Side-chain swaps in a minibinder against an AAA domain-containing protein

The target is an AAA domain-containing protein from a candidate division Zixibacteria bacterium.

Target sequence: MQIIALINQKGGVGKTTCAINIGAGLNGLGKRVLLIDLDPQAHLTYSLGIPAHELNNTVYELLKGTVTLKEIIIERNGLSLVPSSLNLSGAE

Starting binder: DLRRPRSADIFVIAEGLGARPVHVEVDDDGRLRVRVRDVDSGEVEDFTVDEPRSPLARSIAQVVRVALIVPRELAESGEEYVLILRKELAQ

Folding the sequences together gives this model.
């Protein structure tokens, strides 16, 4: 299993576009791709048209062990995503 | 048994680090250690992600925790995935 992590400076939207384009390209080559949004601003999640502020189960809950991966994967535009949240569950 | 694997290899693309393979392992004390090879010299730099000293180390720590969980949960499906994790640099 191949694991790629794109880590960028705050406000670096270019890495979000890279993640989507790389994922779509690999998917077009017949690879199964799982995108994982670890950004508390949820830029990747929002870029895929998913309203992160309305989600109850995200990568946060996966890390806590309160949900399984199958419970949080969302399919959009032929890509699979583990969404992030805006930390709104933390009362910010 | 859903125990986490003791090691993983992650291809990291980050400002200040460049694009390189990163090896992560759990040591005997349960700490996450990151080993990064300098491509030019072959020297290995390492640091403990459980005590991160920089925004980059903190970001790697969060990536690592997911990179140890997700492959184990996907293994039961029998399908091979490419994982692409996107993380903004931690404060």

All structures and binding changes here are computed, and none has been checked by experiment.

1. The starting binder is the first reference. L83H, L85F and K87M alter its last strand, where Leu83 touches target Met1, Ile3 and Leu34, Leu85 touches target Ala5, Ile36 and Leu38, and Lys87 hydrogen-bonds to that Leu38's backbone. Predicted affinity falls below the reference's. Phe85 adds target Ile3, but His83 loses target Leu34 and Met87 loses the side-chain hydrogen bond. Polar histidine may suit these greasy surroundings poorly.

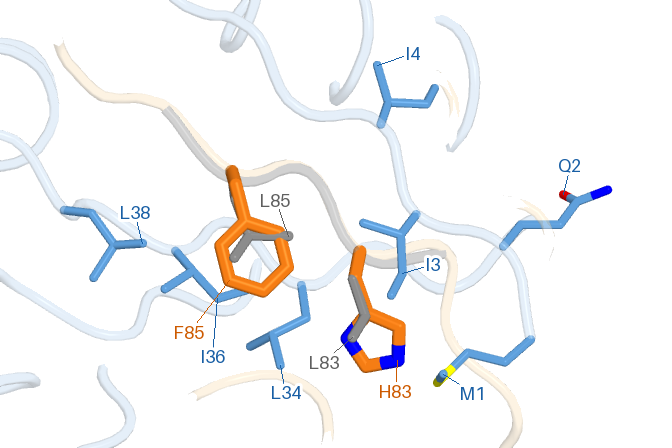
L85F and L83H near target Met1, Ile3, Leu34 and Ile36, with old side chains gray, new ones orange and target residues blue. In every panel, a dashed line is a polar contact in that particular model; the description keeps to bonds found in a majority of the models.

2. V66F, Y81D and L85W replace helix residue Val66, against target Ile36, Leu38 and Leu63; strand residue Tyr81, against target Arg32, Val33 and Leu34; and Leu85. Binding is predicted to be strongly disfavoured. Asp81 keeps only backbone bonds, and Trp85 faces target Leu6 and Lys15, suggesting that the strand has slipped out of register.

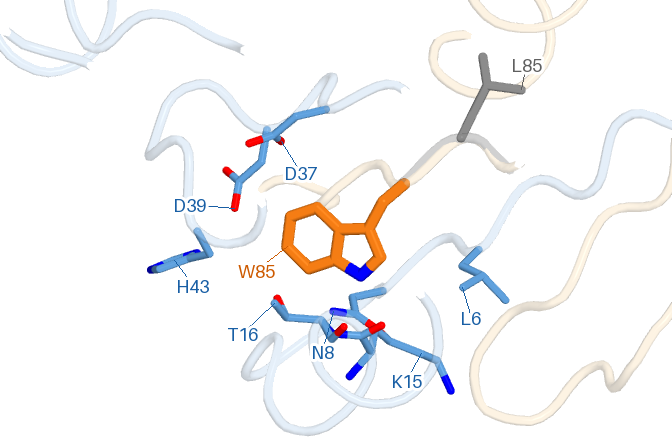
L85W near target Leu6, Lys15 and Thr16.

3. R86L and E88P also lie in the last strand. Arg86 bonds to target Asn8 and Thr16 and pairs with target Asp39, whose charge Glu88 shares at close range. The modelled hold tightens, making this the reference. Leu86 packs against target Leu6, Lys15, Ala19 and Leu44, and Pro88 against target Asp39 and Pro40. Nonpolar packing and relief of repulsion may together outweigh the lost salt bridge.

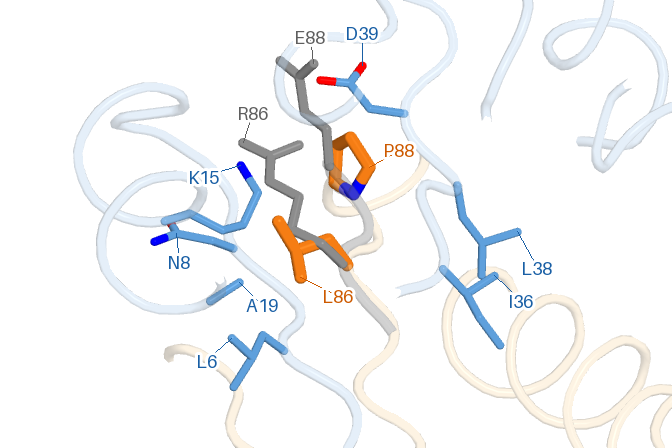
R86L and E88P near target Leu6, Lys15, Ala19 and Asp39.

4. S59E and V63A change helix residues that touch target Ile7 and, for Val63, Ala5 too. Predicted affinity stands far below the reference's. Glu59 still meets target Ile7, while Ala63 loses steady contact. A charge beside a nonpolar strand and a gap in the packing could both be costly.

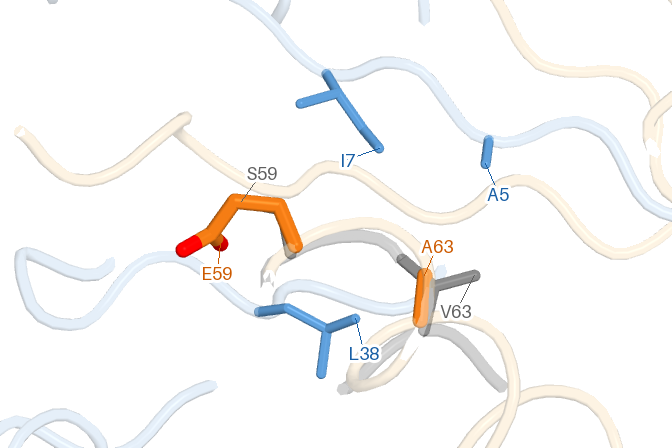
V63A and S59E near target Ala5, Ile7 and Leu38.

5. I60E, R65M and Y81A replace helix residues that graze target Ile7 and Leu63, along with Tyr81, which hydrogen-bonds to target Arg32. The interaction is predicted to be heavily disfavoured. No reliable pose emerges, so contacts cannot explain the result, though step 2 also removed the tyrosine.

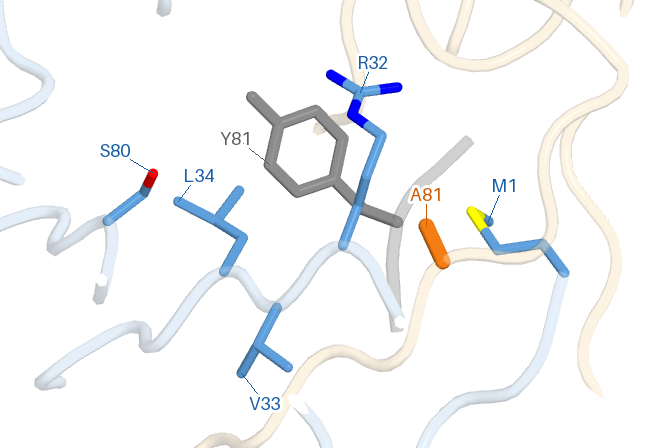
Y81A near target Arg32, Val33 and Leu34.

6. F11Y alters the first strand, where Phe11 makes backbone bonds to target Ile3 and Ala5, and E79F removes a loop's salt bridge to target Arg32. The modelled hold is about unchanged, and the reference stays. The pose shifts, Tyr11 keeps the backbone bonds, and Phe79 covers target Arg32, Val33 and Leu34, perhaps offsetting the lost pairing.

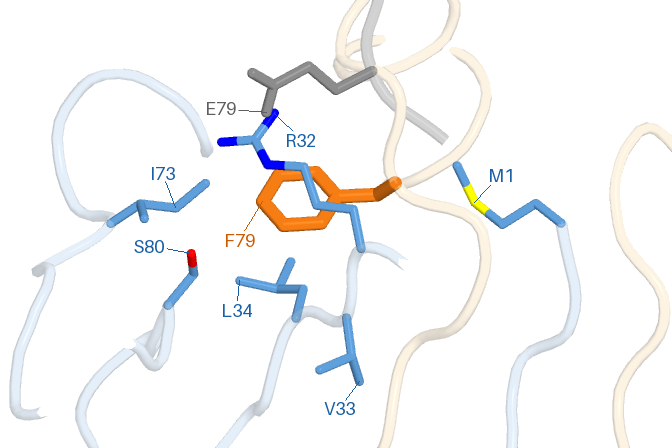
E79F near target Arg32, Val33 and Leu34, with the old binder laid onto the new pose.

7. E73W replaces a helix residue touching target Thr68 and Leu69, while L83I and L85F revisit the leucines facing target Ile3 and Ile36, respectively. Predicted affinity rises, giving a new reference. Trp73 rests on target Leu69, Ile83 gains target Ile36, and Phe85 gains target Ile3. Better nonpolar filling is plausible, but no swap earns sole credit: Phe85 also appeared in step 1.

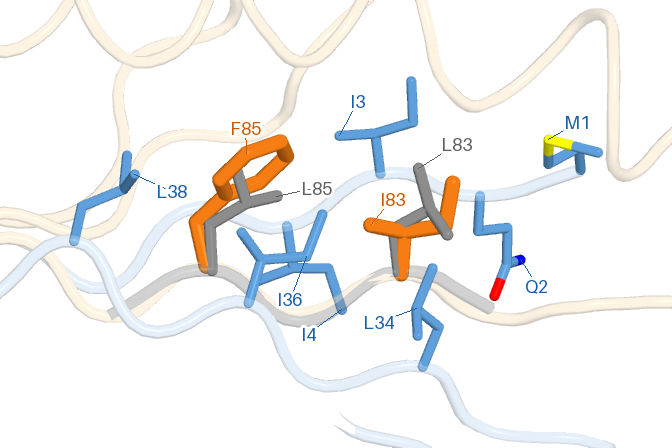
L85F and L83I near target Met1, Ile3, Ile36 and Leu38.

8. E15V and L89F change loop residues: Glu15 hydrogen-bonds to the backbone of target Gln9, and Leu89 touches target Ile7. Binding is predicted to be strongly disfavoured. Val15 loses that bond, while Phe89 spreads onto target Asn8 and Gln9. This polar edge may reward hydrogen bonding more than bulk.

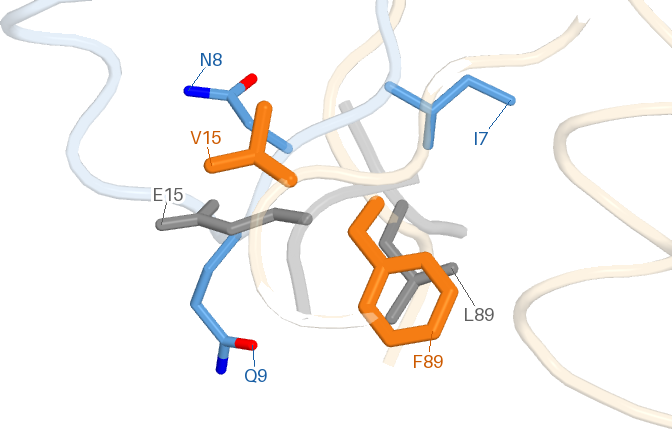
L89F and E15V near target Ile7, Asn8 and Gln9.

9. Q62R replaces a helix residue that scarcely reaches target Leu38. The modelled hold loosens. Arg62 finds target Leu63 and the backbone of target Ala91, but the binder's Glu15 loses its bonds to target Ile7 and Gln9. The local gain seems to come at a greater cost elsewhere.

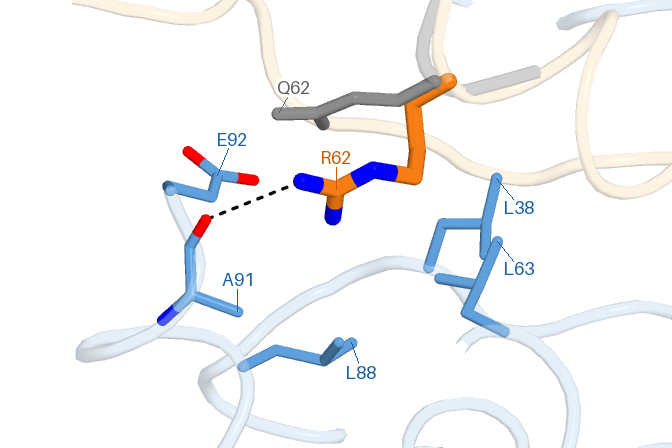
Q62R near target Leu38, Leu63 and Ala91.

10. F11R and I13D alter the strand paired with target Ile3, Ala5 and Ile7, where Ile13 also packs against target Leu6. W73E reverses the swap beside target Leu69. Predicted affinity stands below the reference's. Backbone pairing survives, and Asp13 trades its packing for a salt bridge to target Lys15. Charged contacts may compensate poorly for lost nonpolar surface here.

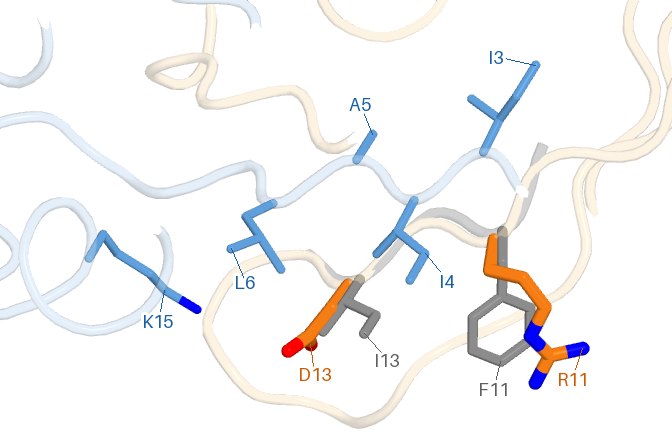
I13D and F11R near target Ile3, Ala5, Leu6 and Lys15.

11. D9N, in the first strand, and I60V, in the helix, change residues that only brush target Ile3 and Ile7, respectively. The interaction is predicted to be greatly disfavoured. Asn9 gains backbone bonding to target Ile3, while the binder's Leu56 leaves target Ile7. These small changes hardly explain so large an effect.

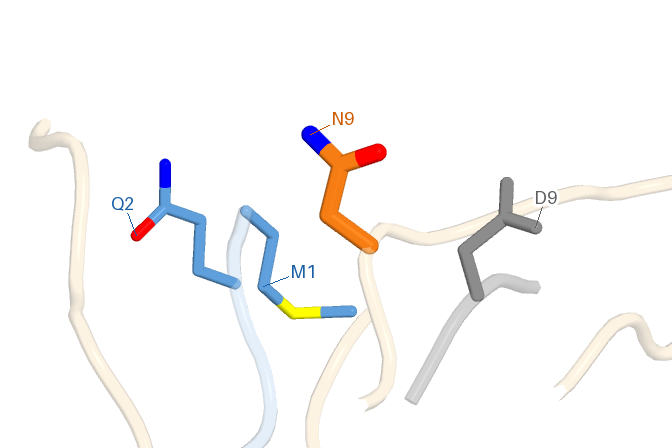
D9N near target Met1 and Gln2, with the old binder laid onto the new pose.

12. L86M and K87W replace Leu86, against target Leu6, Thr16, Ala19 and Leu44, and Lys87, against target Leu38. The modelled hold is much looser. Met86 gains target Asn8 and Lys15 but loses Ala19, Trp87 finds no new partner, and the binder's Glu15 loses its bonds to target Ile7 and Gln9. The bulky ring may disturb that edge.

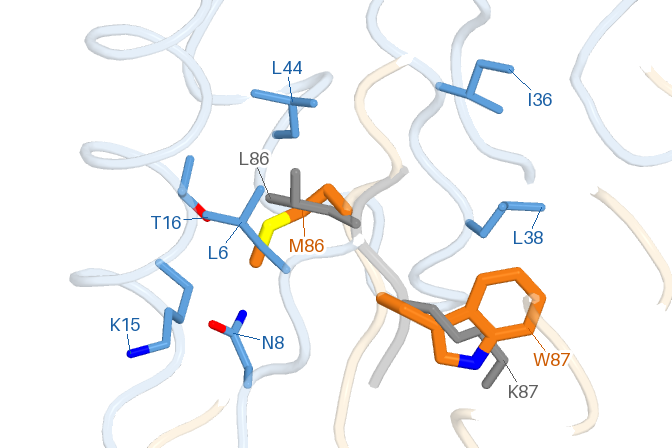
L86M and K87W near target Leu6, Asn8, Leu38 and Leu44.

13. V63T adds a hydroxyl beside target Ala5, and E79L removes the salt bridge to target Arg32. Predicted affinity drops far below the reference's. The pose shifts: Leu79 covers the same patch as Phe79 did, but the binder's Val66 leaves target Ile36 and Leu63. Since step 6 tolerated losing the bridge, suspicion falls on the polar threonine.

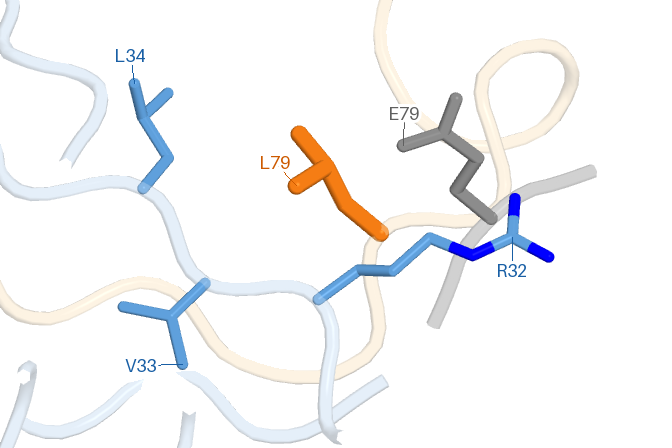
E79L near target Arg32, Val33 and Leu34, with the old binder laid onto the new pose.

14. V12R, P71V and P88H replace Val12, against target Ile7; Pro71, against target Met1; and Pro88, against target Asp39 and Pro40. Binding is predicted to be strongly disfavoured. His88 loses target Pro40. Arg12 takes over backbone bonding to target Ile3 as the binder's Phe11 loses its pairing, suggesting a displaced first strand.

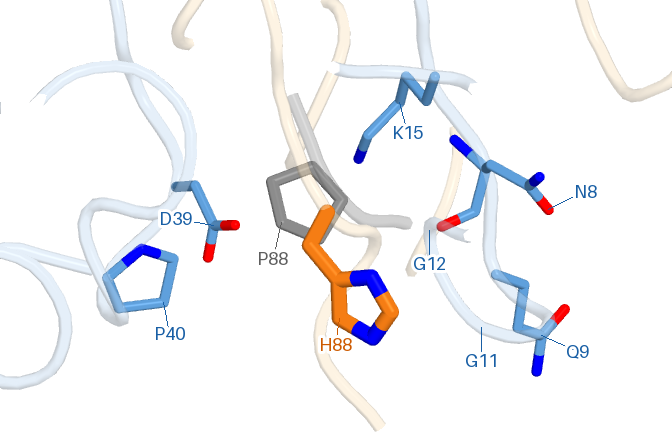
P88H near target Gln9, Asp39 and Pro40.

15. P71V alone changes the helix residue touching target Met1. The modelled hold tightens, and this becomes the reference. Val71 keeps that contact, while the binder's Ile69 regains target Leu63 and its Val66 loses target Ile36. Removing proline may relax the helix. The loss in step 14 thus probably came from the other swaps.

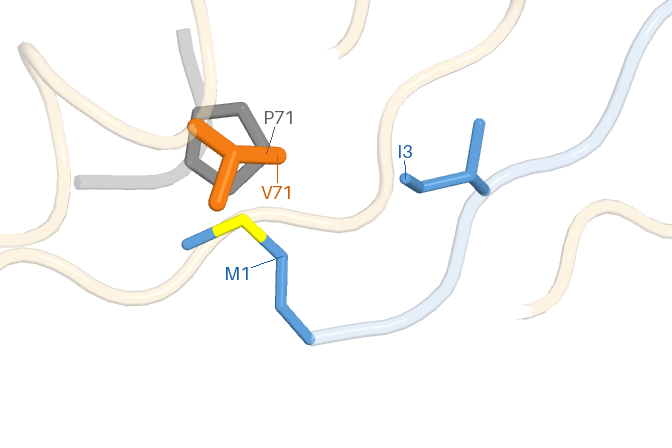
P71V near target Met1 and Ile3.

16. P21D alters a second-strand residue with no steady target contact, and K87I replaces the lysine against target Leu38. Predicted affinity rises, and both swaps enter the reference. Asp21 stays clear, while Ile87 adds target Ile7. Methionine reached that residue too in step 1, so isoleucine's strand-favouring shape may matter, although Asp21 could also contribute.

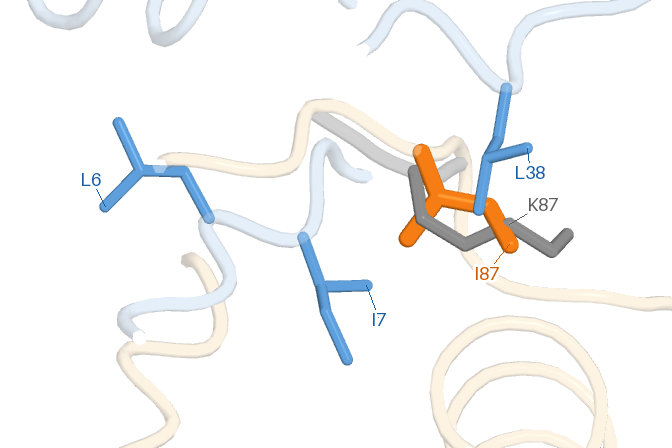
K87I near target Leu6, Ile7 and Leu38.

17. E80D shortens a loop residue that hydrogen-bonds to the backbone of target Met1. The interaction is predicted to be essentially unaffected, so the reference stays. Asp80 keeps the bond, suggesting that either length serves.

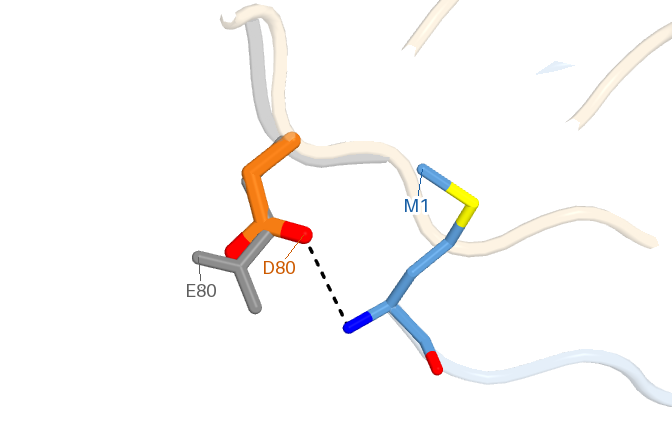
E80D near target Met1.

18. V82W and F85I replace strand residues Val82, against target Leu26, and Phe85, against target Ile3, Ala5, Ile36 and Leu38. The modelled hold is about the same, and neither swap is kept. Trp82 adds target Gln2, Ile4 and Lys31, while Ile85 loses target Ile3. Gain and loss may cancel.

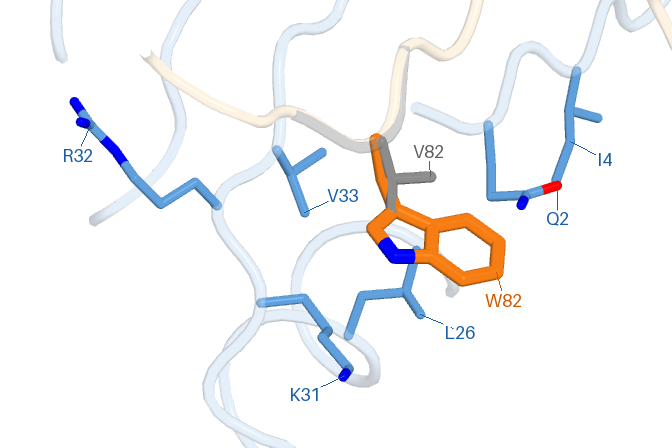
V82W near target Gln2, Ile4, Leu26 and Lys31.

The best design is that of step 16, carrying P21D, P71V, E73W, L83I, L85F, R86L, K87I and E88P. It has a confidently modelled interface and is predicted to bind far better than the starting binder.

Final binder: DLRRPRSADIFVIAEGLGARDVHVEVDDDGRLRVRVRDVDSGEVEDFTVDEPRSPLARSIAQVVRVALIVVRWLAESGEEYVIIFLIPLAQ

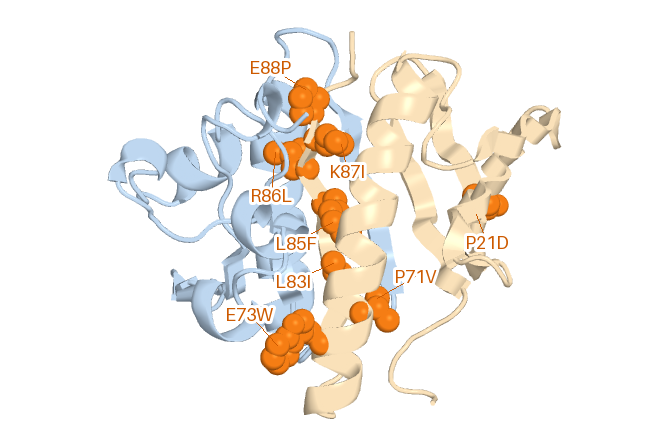
The final complex, with the target pale blue, the binder pale orange and side chains that differ from the start as orange spheres.

The predictions favour a binder that completes the target's sheet. Binder residues 82 to 87 pair between target stretches Gln2 to Asn8 and Arg32 to Leu38, while residues 11 to 15 pair along target Ile3 to Ile7. Nonpolar side chains are preferred along the last strand: isoleucine at 83, 84 and 87, phenylalanine at 85, leucine at 86 and proline at 88. The helix does best with valine at 63, 66 and 71, and polar anchors at binder Glu15 and Tyr81 appear worth keeping.

The computed results argue against charges at binder positions 11 to 13, 59 and 60, arginine at 62, a smaller or polar residue at 63, and tryptophan at 85 or 87. Most of these warnings come from combined swaps and remain tentative. Throughout, added contacts bring little predicted benefit when strand pairing or helix packing suffers.